Nanobody substitutions against a clostridial DUF327 protein

The target was a DUF327 domain-containing protein from Clostridia.

Target sequence: MEIQRINSNTPVKRDKPSIGEKKSFAQSFSFAKEKKNDEQLKRMLDDIKKKGNRLAITKCYADVKSYKNMIKEYLESVLSYMYDVKKDISFWQTQYFITVDVIDNKLEELTQALLENQGENIDIASTIDEISGLIVDIYK

Starting nanobody, numbered sequentially along the chain: QVQLVESGGGLVQAGGSLRLSCAASGSISSYKLTGWYRQAPGKQRELVAAISSSGRIYYADSVKGRFTLSRDNAKNTVYLQMNSLKPEDTAVYYCNVHSGDSYWGQGTQVTVSS

Predicted starting complex, target first:
């Protein structure tokens, strides 16, 4: 009687992030320390788009981290700007945080793809294009 | 049409605590954003805390560390635990949900005396 090999390959897939990793960059916002004018915000947006285009080519994790930091600074600056220029921010602010949540989800997808699978499991260029569109929509 | 019922406001001394509740007629886990705004006299309505459908919570910097937003999906209720209250927290607090259109509660007064 021959003993069959036991196939025990069911992986337990439970990657619980640490408490520190559960915090997205968007869970808590500060107003930017330095106020930006409209021209400075447009320049920051252009720099983010250039970084996104480079990230779509390089597909490296270090570029994702830099990209996220540039986006965070921009979003904080836009929020501070809109508080200064709008008479009633409540509707805009609701839309702002809805959009920020979508951006944060997409940035998390990019981060995981580049950490685990080296970028082959998602369309990185398409995801970056979607983020760029959302960032433009916030400022309008 | 979404209906929101707020409760838990009142008068409290500085340093005190209050817990606001907002019961929604629909499933709050399906709304894009659910949370609390406040409006003090002569000021614009501002976000205090909100939770997204993905479960992320956003706080105004002025309340971070003092206020805690939580959600009970089984009760379709969102809570705002407000600790270490200051006179500048005095305002009408509004529950808000967003699912395409915004829906607002009628507001509950919070008054923090010095």
């Amino acid at each position: 009687m021959e003993i069959q090999r036991i196939n025990s390959n069911t992986p337990v897939k439970r990657d619980k992030p640490s408490i520190g990793e559960k915090k997205s960059f968007a869970q808590s916002f500060s107003f930017a320390k330095e106020k930006k004018n409209d021209e400075q915000l447009k320049r920051m947006l252009d720099d983010i788009k250039k970084k996104g285009n480079r990230l779509a080519i390089t597909k490296c994790y270090a570029d994702v981290k830099s990209y996220k930091n540039m986006i965070k600074e921009y979003l904080e600056s836009v929020l501070s700007y809109m508080y200064d220029v709008k008479k009633d921010i409540s509707f805009w602010q609701t839309q702002y945080f809805i959009t920020v949540d979508v951006i944060d989800n997409k940035l998390e997808e990019l981060t995981q793809a580049l950490l685990e699978n080296q970028g082959e499991n998602i369309d990185i260029a398409s995801t970056i294009d979607e983020i760029s569109g959302l960032i433009v929509d916030i400022y309008k | 049409q979404v209906q929101l019922v707020e409760s838990g406001g009142g008068l409290v001394q500085a340093g005190g605590s209050l817990r606001l509740s907002c019961a929604a007629s629909g499933s709050i886990s399906s709304y894009k954003l659910t949370g609390w705004y406040r409006q003090a006299p002569g000021k614009q309505r501002e976000l205090v805390a909100a939770i997204s459908s993905s479960g992320r919570i956003y706080y105004a910097d002025s309340v971070k560390g003092r206020f805690t937003l939580s959600r009970d999906n089984a009760k379709n209720t969102v809570y705002l635990q407000m600790n270490s209250l200051k006179p500048e927290d005095t305002a009408v607090y509004y529950c808000n949900v967003h699912s395409g259109d915004s829906y607002w509660g009628q507001g509950t007064q919070v008054t923090v005396s010095s």

All structures and binding outcomes described here were predicted by computer, not measured at the bench.

1. Arg56→Lys and Ile57→Ser, both in the binder's CDR2, came out far behind the starting design in the prediction. Arg56 had formed salt bridges with target Asp101 and Asp104 and a hydrogen bond to target Asn105, while Ile57 only grazed target Gln27. The variant could not be placed reliably on the target. Lysine keeps the charge but lacks arginine's broad guanidinium group, which can reach several partners at once. That may explain the loss, although Ser57 could have contributed. The starting design remained the current lead.

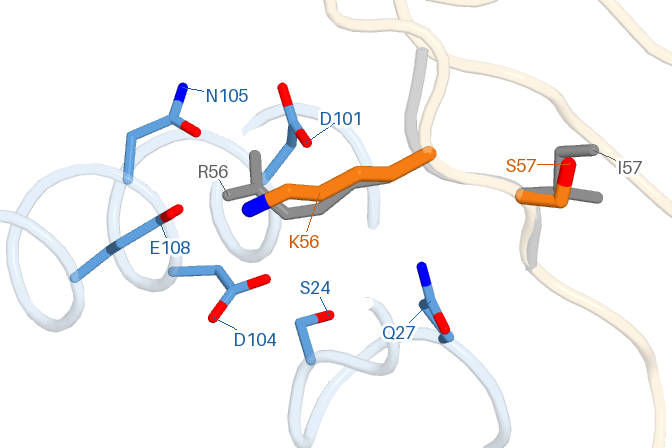
Arg56→Lys and Ile57→Ser, with old side chains in gray, new ones in orange, and target residues including Gln27, Asp101, Asp104 and Asn105 in blue. These views use one predicted model apiece and draw its polar contacts as dashes; the text goes by what most predictions agree on, which may be fewer bonds.

2. Lys32→Glu in CDR1 came out ahead and became the current lead. Both side chains rested against target Ile98, so the local contact did not explain the gain. Elsewhere, binder Tyr59 and Asp61 gained backbone hydrogen bonds with target Phe29, and Asp61 also bonded to target Ser28. Binder Tyr58 and His98 lost their packing on target Phe97 and Thr94, respectively. The charge reversal may have helped indirectly, by letting the binder settle a little differently.

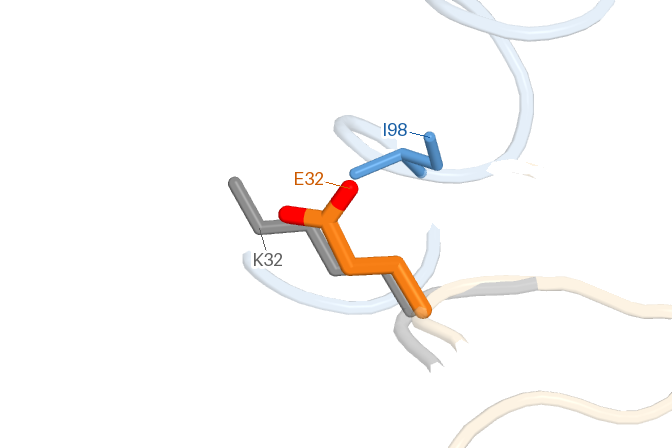
Lys32→Glu beside target Ile98.

3. Pairing Tyr58→Asn in CDR2 with His98→Phe in CDR3 put the variant far behind the current lead. Tyr58 had lain against target Ala26, Phe29 and Val100 and hydrogen-bonded to Asp101. His98 had bonded to target Thr94 and Gln95 and leaned on Ile98. No dependable binding mode emerged. Asparagine cannot cover the surface an aromatic ring does, and phenylalanine has no polar atoms in its side chain, so either substitution could have been responsible.

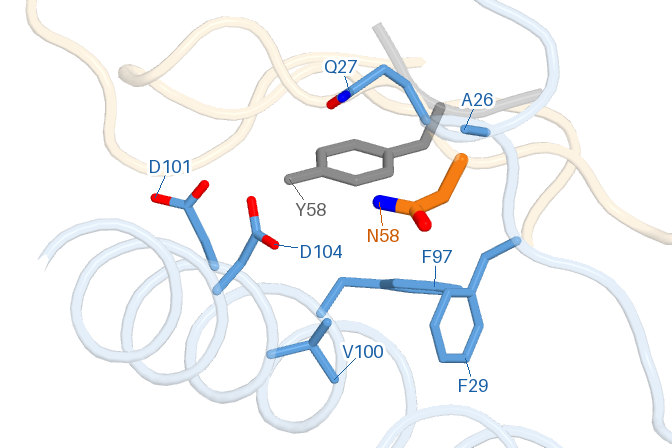
Tyr58→Asn among target residues including Ala26, Phe29, Val100 and Asp101.

4. Arg56→Asn with His98→Gln also fell far behind, leaving the position of the binder uncertain. Short, neutral asparagine could not have reproduced the salt bridges to target Asp101 and Asp104, which seemed the likelier cause. Glutamine can in principle make hydrogen bonds like those of histidine, but its effect was not separated out.

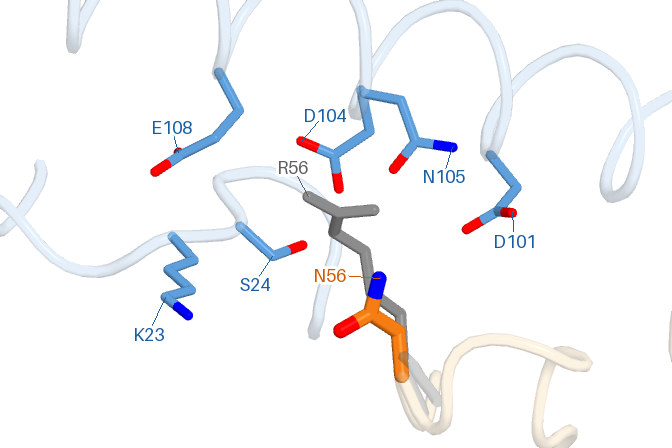
Arg56→Asn with nearby target residues, including Asp101, Asp104 and Asn105.

5. Ser99→Gln in CDR3 came out about level with the current lead and was not kept. Neither residue made a lasting contact with the target, which probably explained the tolerance. Binder Lys64 gained a hydrogen bond to the backbone of target Gln27, and His98 regained packing on target Thr94, with no clear benefit.

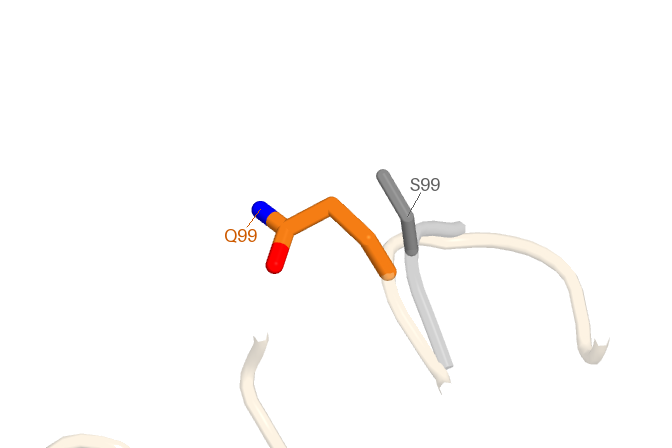
Ser99→Gln, with no target residue near enough to be drawn.

6. With Arg56→Gln and Tyr58→Trp, the prediction dropped far behind the current lead, and no convincing complex formed. Both original residues had engaged target Asp101. Glutamine removed the positive charge facing that acidic patch, while tryptophan replaced the phenol with a bulkier ring lacking its hydroxyl. Either could have unsettled CDR2.

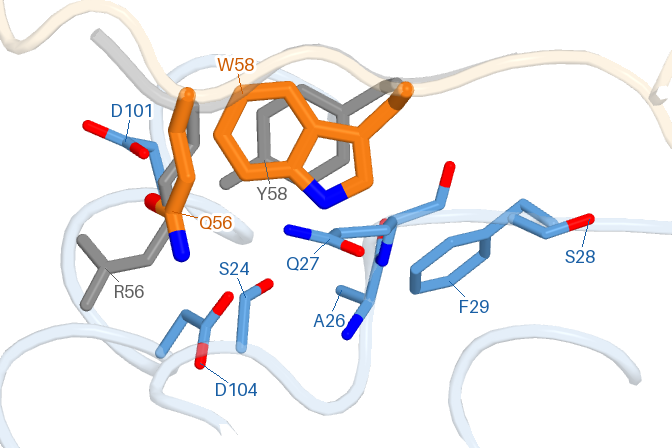
Arg56→Gln and Tyr58→Trp near target Ala26, Phe29, Asp101 and Asp104.

7. Tyr58→Met on its own came out behind. Methionine packed against target Phe97 but gave up tyrosine's contacts with target Ala26, Phe29, Val100 and Asp101. The binder shifted, its Leu33 and Tyr37 gaining contacts with target Thr94 while its Tyr59 and Asp61 lost hydrogen bonds to target Phe29 and Ser28, respectively. This suggested that hydrophobicity alone was insufficient at position 58, and that the rigid ring and its hydroxyl helped hold CDR2 in register.

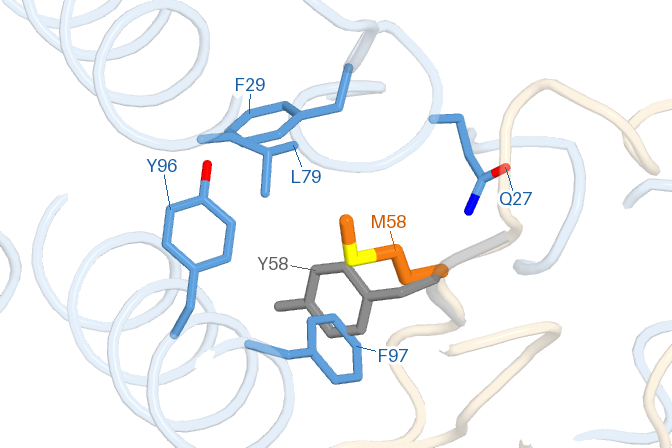
Tyr58→Met with target residues including Gln27, Phe29 and Phe97.

8. The single CDR2 substitution Ser52→Arg landed far behind the current lead. Serine had sat against target Asp101 and hydrogen-bonded to it, whereas the arginine variant had no trustworthy docked arrangement. A positive charge beside an aspartate looks attractive on paper, but binder Arg56 and Tyr58 already crowded around that residue, and there was probably no room for another long side chain.

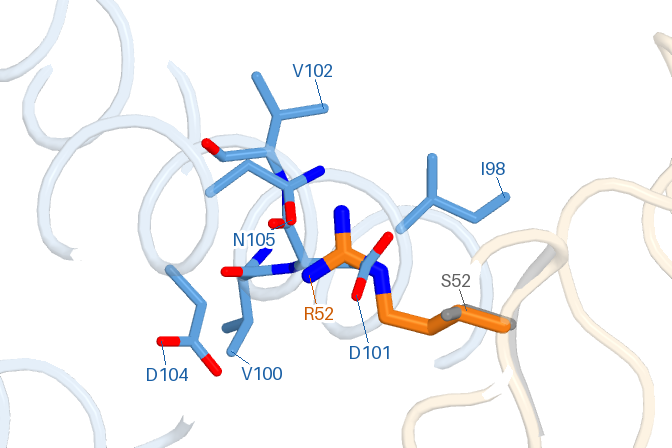
Ser52→Arg near target Ile98, Asp101 and Asn105.

9. Glu32→Asn together with Ile57→Gly finished far behind, with no well-defined complex. The old contacts offered little explanation, since Glu32 had only packed on target Ile98 and Ile57 had merely brushed target Gln27. Glycine may have loosened the backbone between binder Arg56 and Tyr58, though an effect of Asn32 could not be excluded.

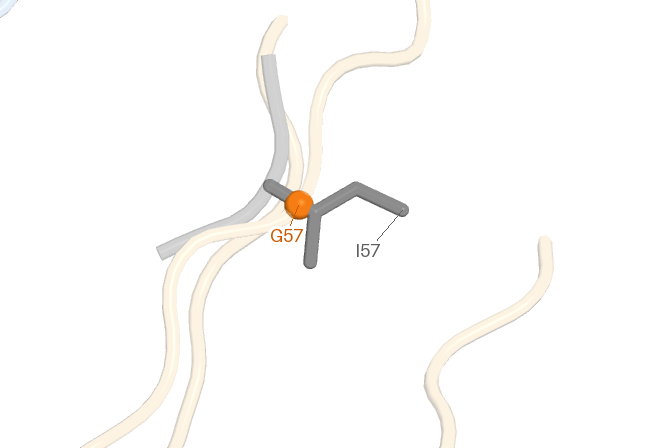
Ile57→Gly, with no target residue within drawing distance.

10. Leu33→Ala in CDR1 plus Tyr58→Leu came out behind the current lead. Alanine preserved the contact with target Ile98. Leu58 behaved much as methionine had, settling on target Phe97 and losing the hydrogen bond to Asp101. The binder again moved, gaining a bond from its Tyr37 to target Thr94 but losing those from framework Gln44 and Arg45 to target Lys86 and Gln93. The resemblance to variant 7 pointed to position 58 as the main cause.

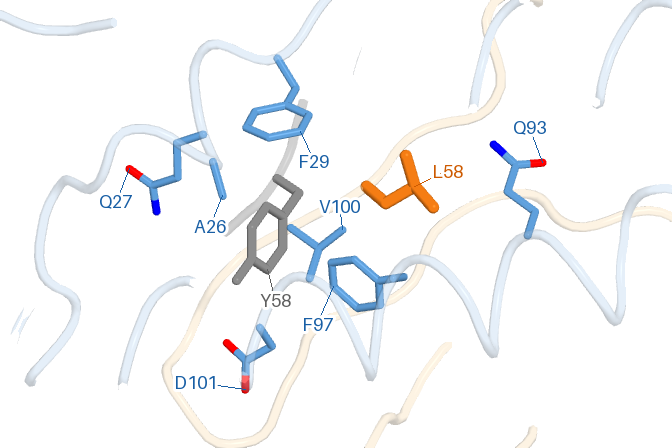
Tyr58→Leu among target residues including Phe29, Phe97, Val100 and Asp101.

11. Ser52→Lys and Tyr59→His, both in CDR2, left the variant far behind, without a reliable placement. Tyr59 had bonded to target Phe29 through its backbone, which histidine could also offer. Lysine, like arginine before it, put a long chain where serine had fitted closely against target Asp101, making it the stronger suspect.

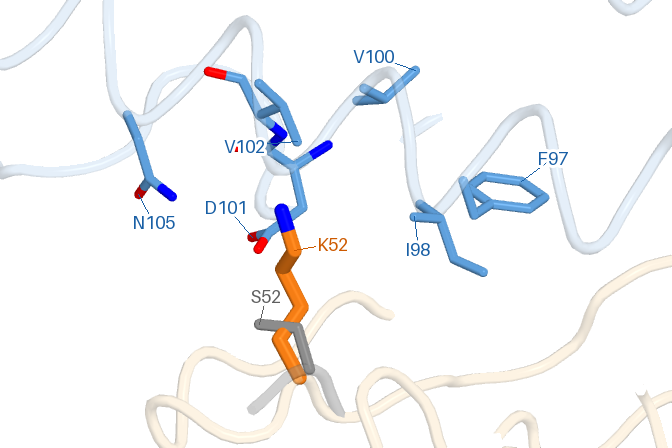
Ser52→Lys near target Phe97, Ile98 and Asp101.

12. Tyr59→Met combined with Ser99→Gln came out ahead, and both were carried into the current lead. Met59 kept the backbone pairing with target Phe29 and extended it to Gln27, while Gln99 still had no steady partner. Binder Gln44, Tyr58 and His98 picked up packing on target Tyr83, Phe97 and Thr94, respectively. Because Ser99→Gln alone had been neutral, methionine was the likelier contributor, perhaps by letting the two backbones align more closely.

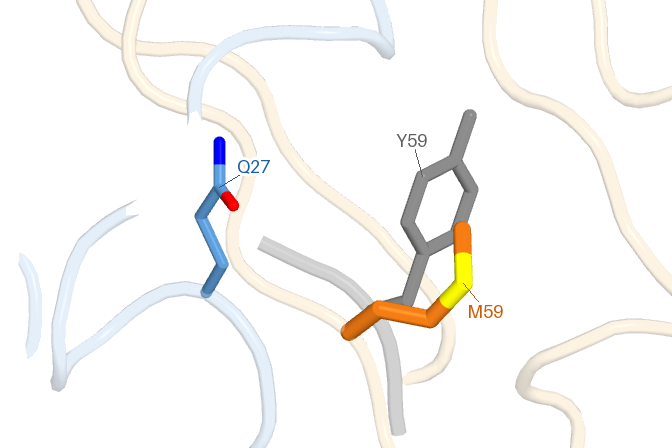
Tyr59→Met beside target Gln27.

13. Ser54→Val in CDR2 with Tyr58→Met ended far behind the current lead, and no credible complex was predicted. Ser54 had hydrogen-bonded to target Asp101 and, through its backbone, to target Lys22. Both substitutions removed hydroxyls from around Asp101. Met58 alone had been less damaging in an earlier background, so valine probably added to the cost.

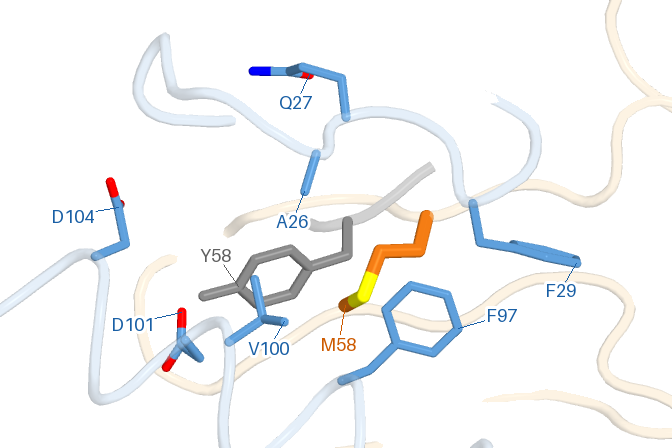
Tyr58→Met with target residues including Ala26, Phe97, Val100 and Asp101.

14. Glu32→Asp made essentially no difference to the prediction, so the current lead kept glutamate. The shorter acid still reached target Ile98, although binder His98 lost its packing on target Thr94. Exact side-chain length seemed unimportant here.

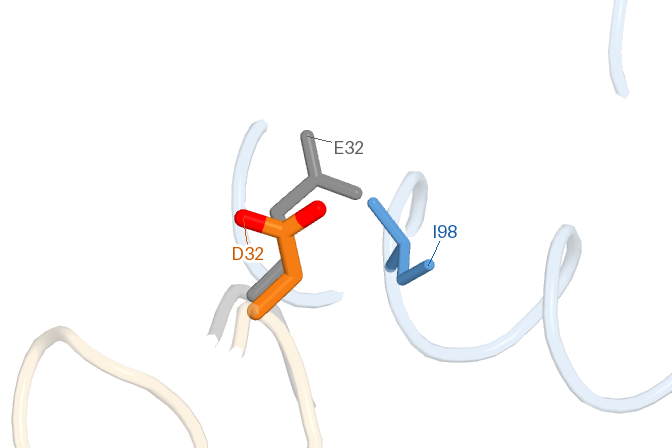
Glu32→Asp beside target Ile98.

15. Glu32→Gly and His98→Ser together came out ahead and were both kept. Gly32 only skimmed target Ile98, and Ser98 traded histidine's hydrogen bonds and packing for glancing contact with target Thr94, Gln95 and Ile98. In return, the backbone of binder Gly100 bonded to target Gln95, and binder Gln44 packed against target Ile89. Less bulk may have let CDR1 and CDR3 fit the target helix more comfortably, but neither substitution was tested alone. An acid at position 32 was evidently not required in this setting.

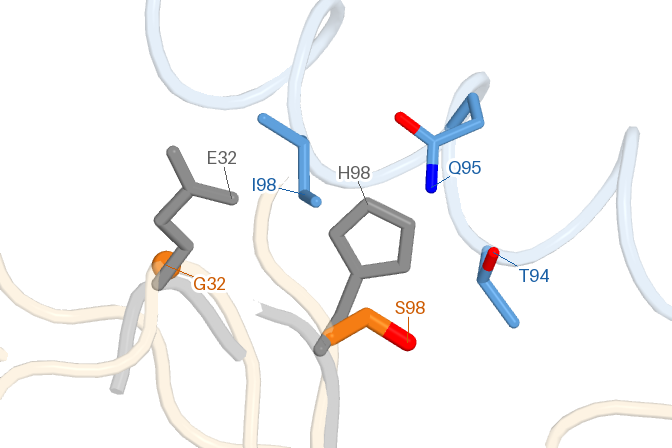
His98→Ser and Glu32→Gly with target Thr94, Gln95 and Ile98.

Variant 15 was the best design overall, far ahead of the start in the prediction and with a confidently modelled interface. Its net substitutions were Lys32→Gly, Tyr59→Met, His98→Ser and Ser99→Gln.

Final sequence: QVQLVESGGGLVQAGGSLRLSCAASGSISSYGLTGWYRQAPGKQRELVAAISSSGRIYMADSVKGRFTLSRDNAKNTVYLQMNSLKPEDTAVYYCNVSQGDSYWGQGTQVTVSS

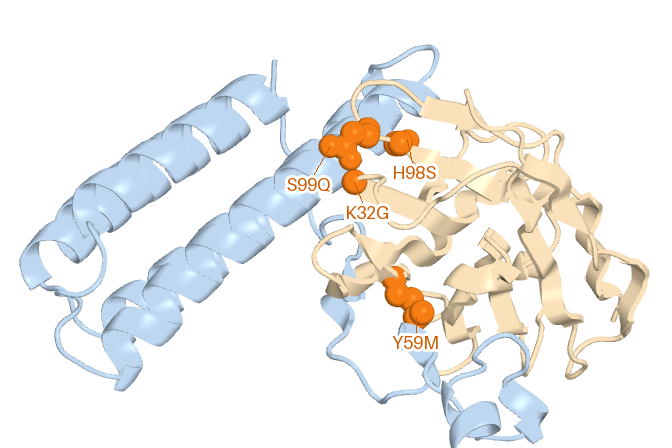
The whole final complex, with the target in pale blue, the binder in pale orange and side chains that differ from the start as orange spheres.

The predictions favored a binder whose CDR2 surrounded target Asp101, with small hydroxyl-bearing serines at 52 and 54, arginine at 56 also reaching target Asp104 and Asn105, and tyrosine at 58 combining hydrogen bonding with packing on target Phe97 and Val100. Alongside these, binder Ile57, Met59 and Asp61 paired backbone to backbone with the target strand at Gln27 and Phe29. Framework Tyr37, Gln44 through Leu47, and Trp104 covered the target surface around Tyr83, Gln93 and Thr94, though they were never varied.

Near target Ile98, the predictions favored small residues at binder positions 32 and 98 as a pair, while position 99 accepted serine or glutamine. They disfavored long basic side chains at 52 and every replacement tried for Tyr58. Variants that changed Ser54, Arg56 or Ile57 also all fell far behind, although each carried a second substitution.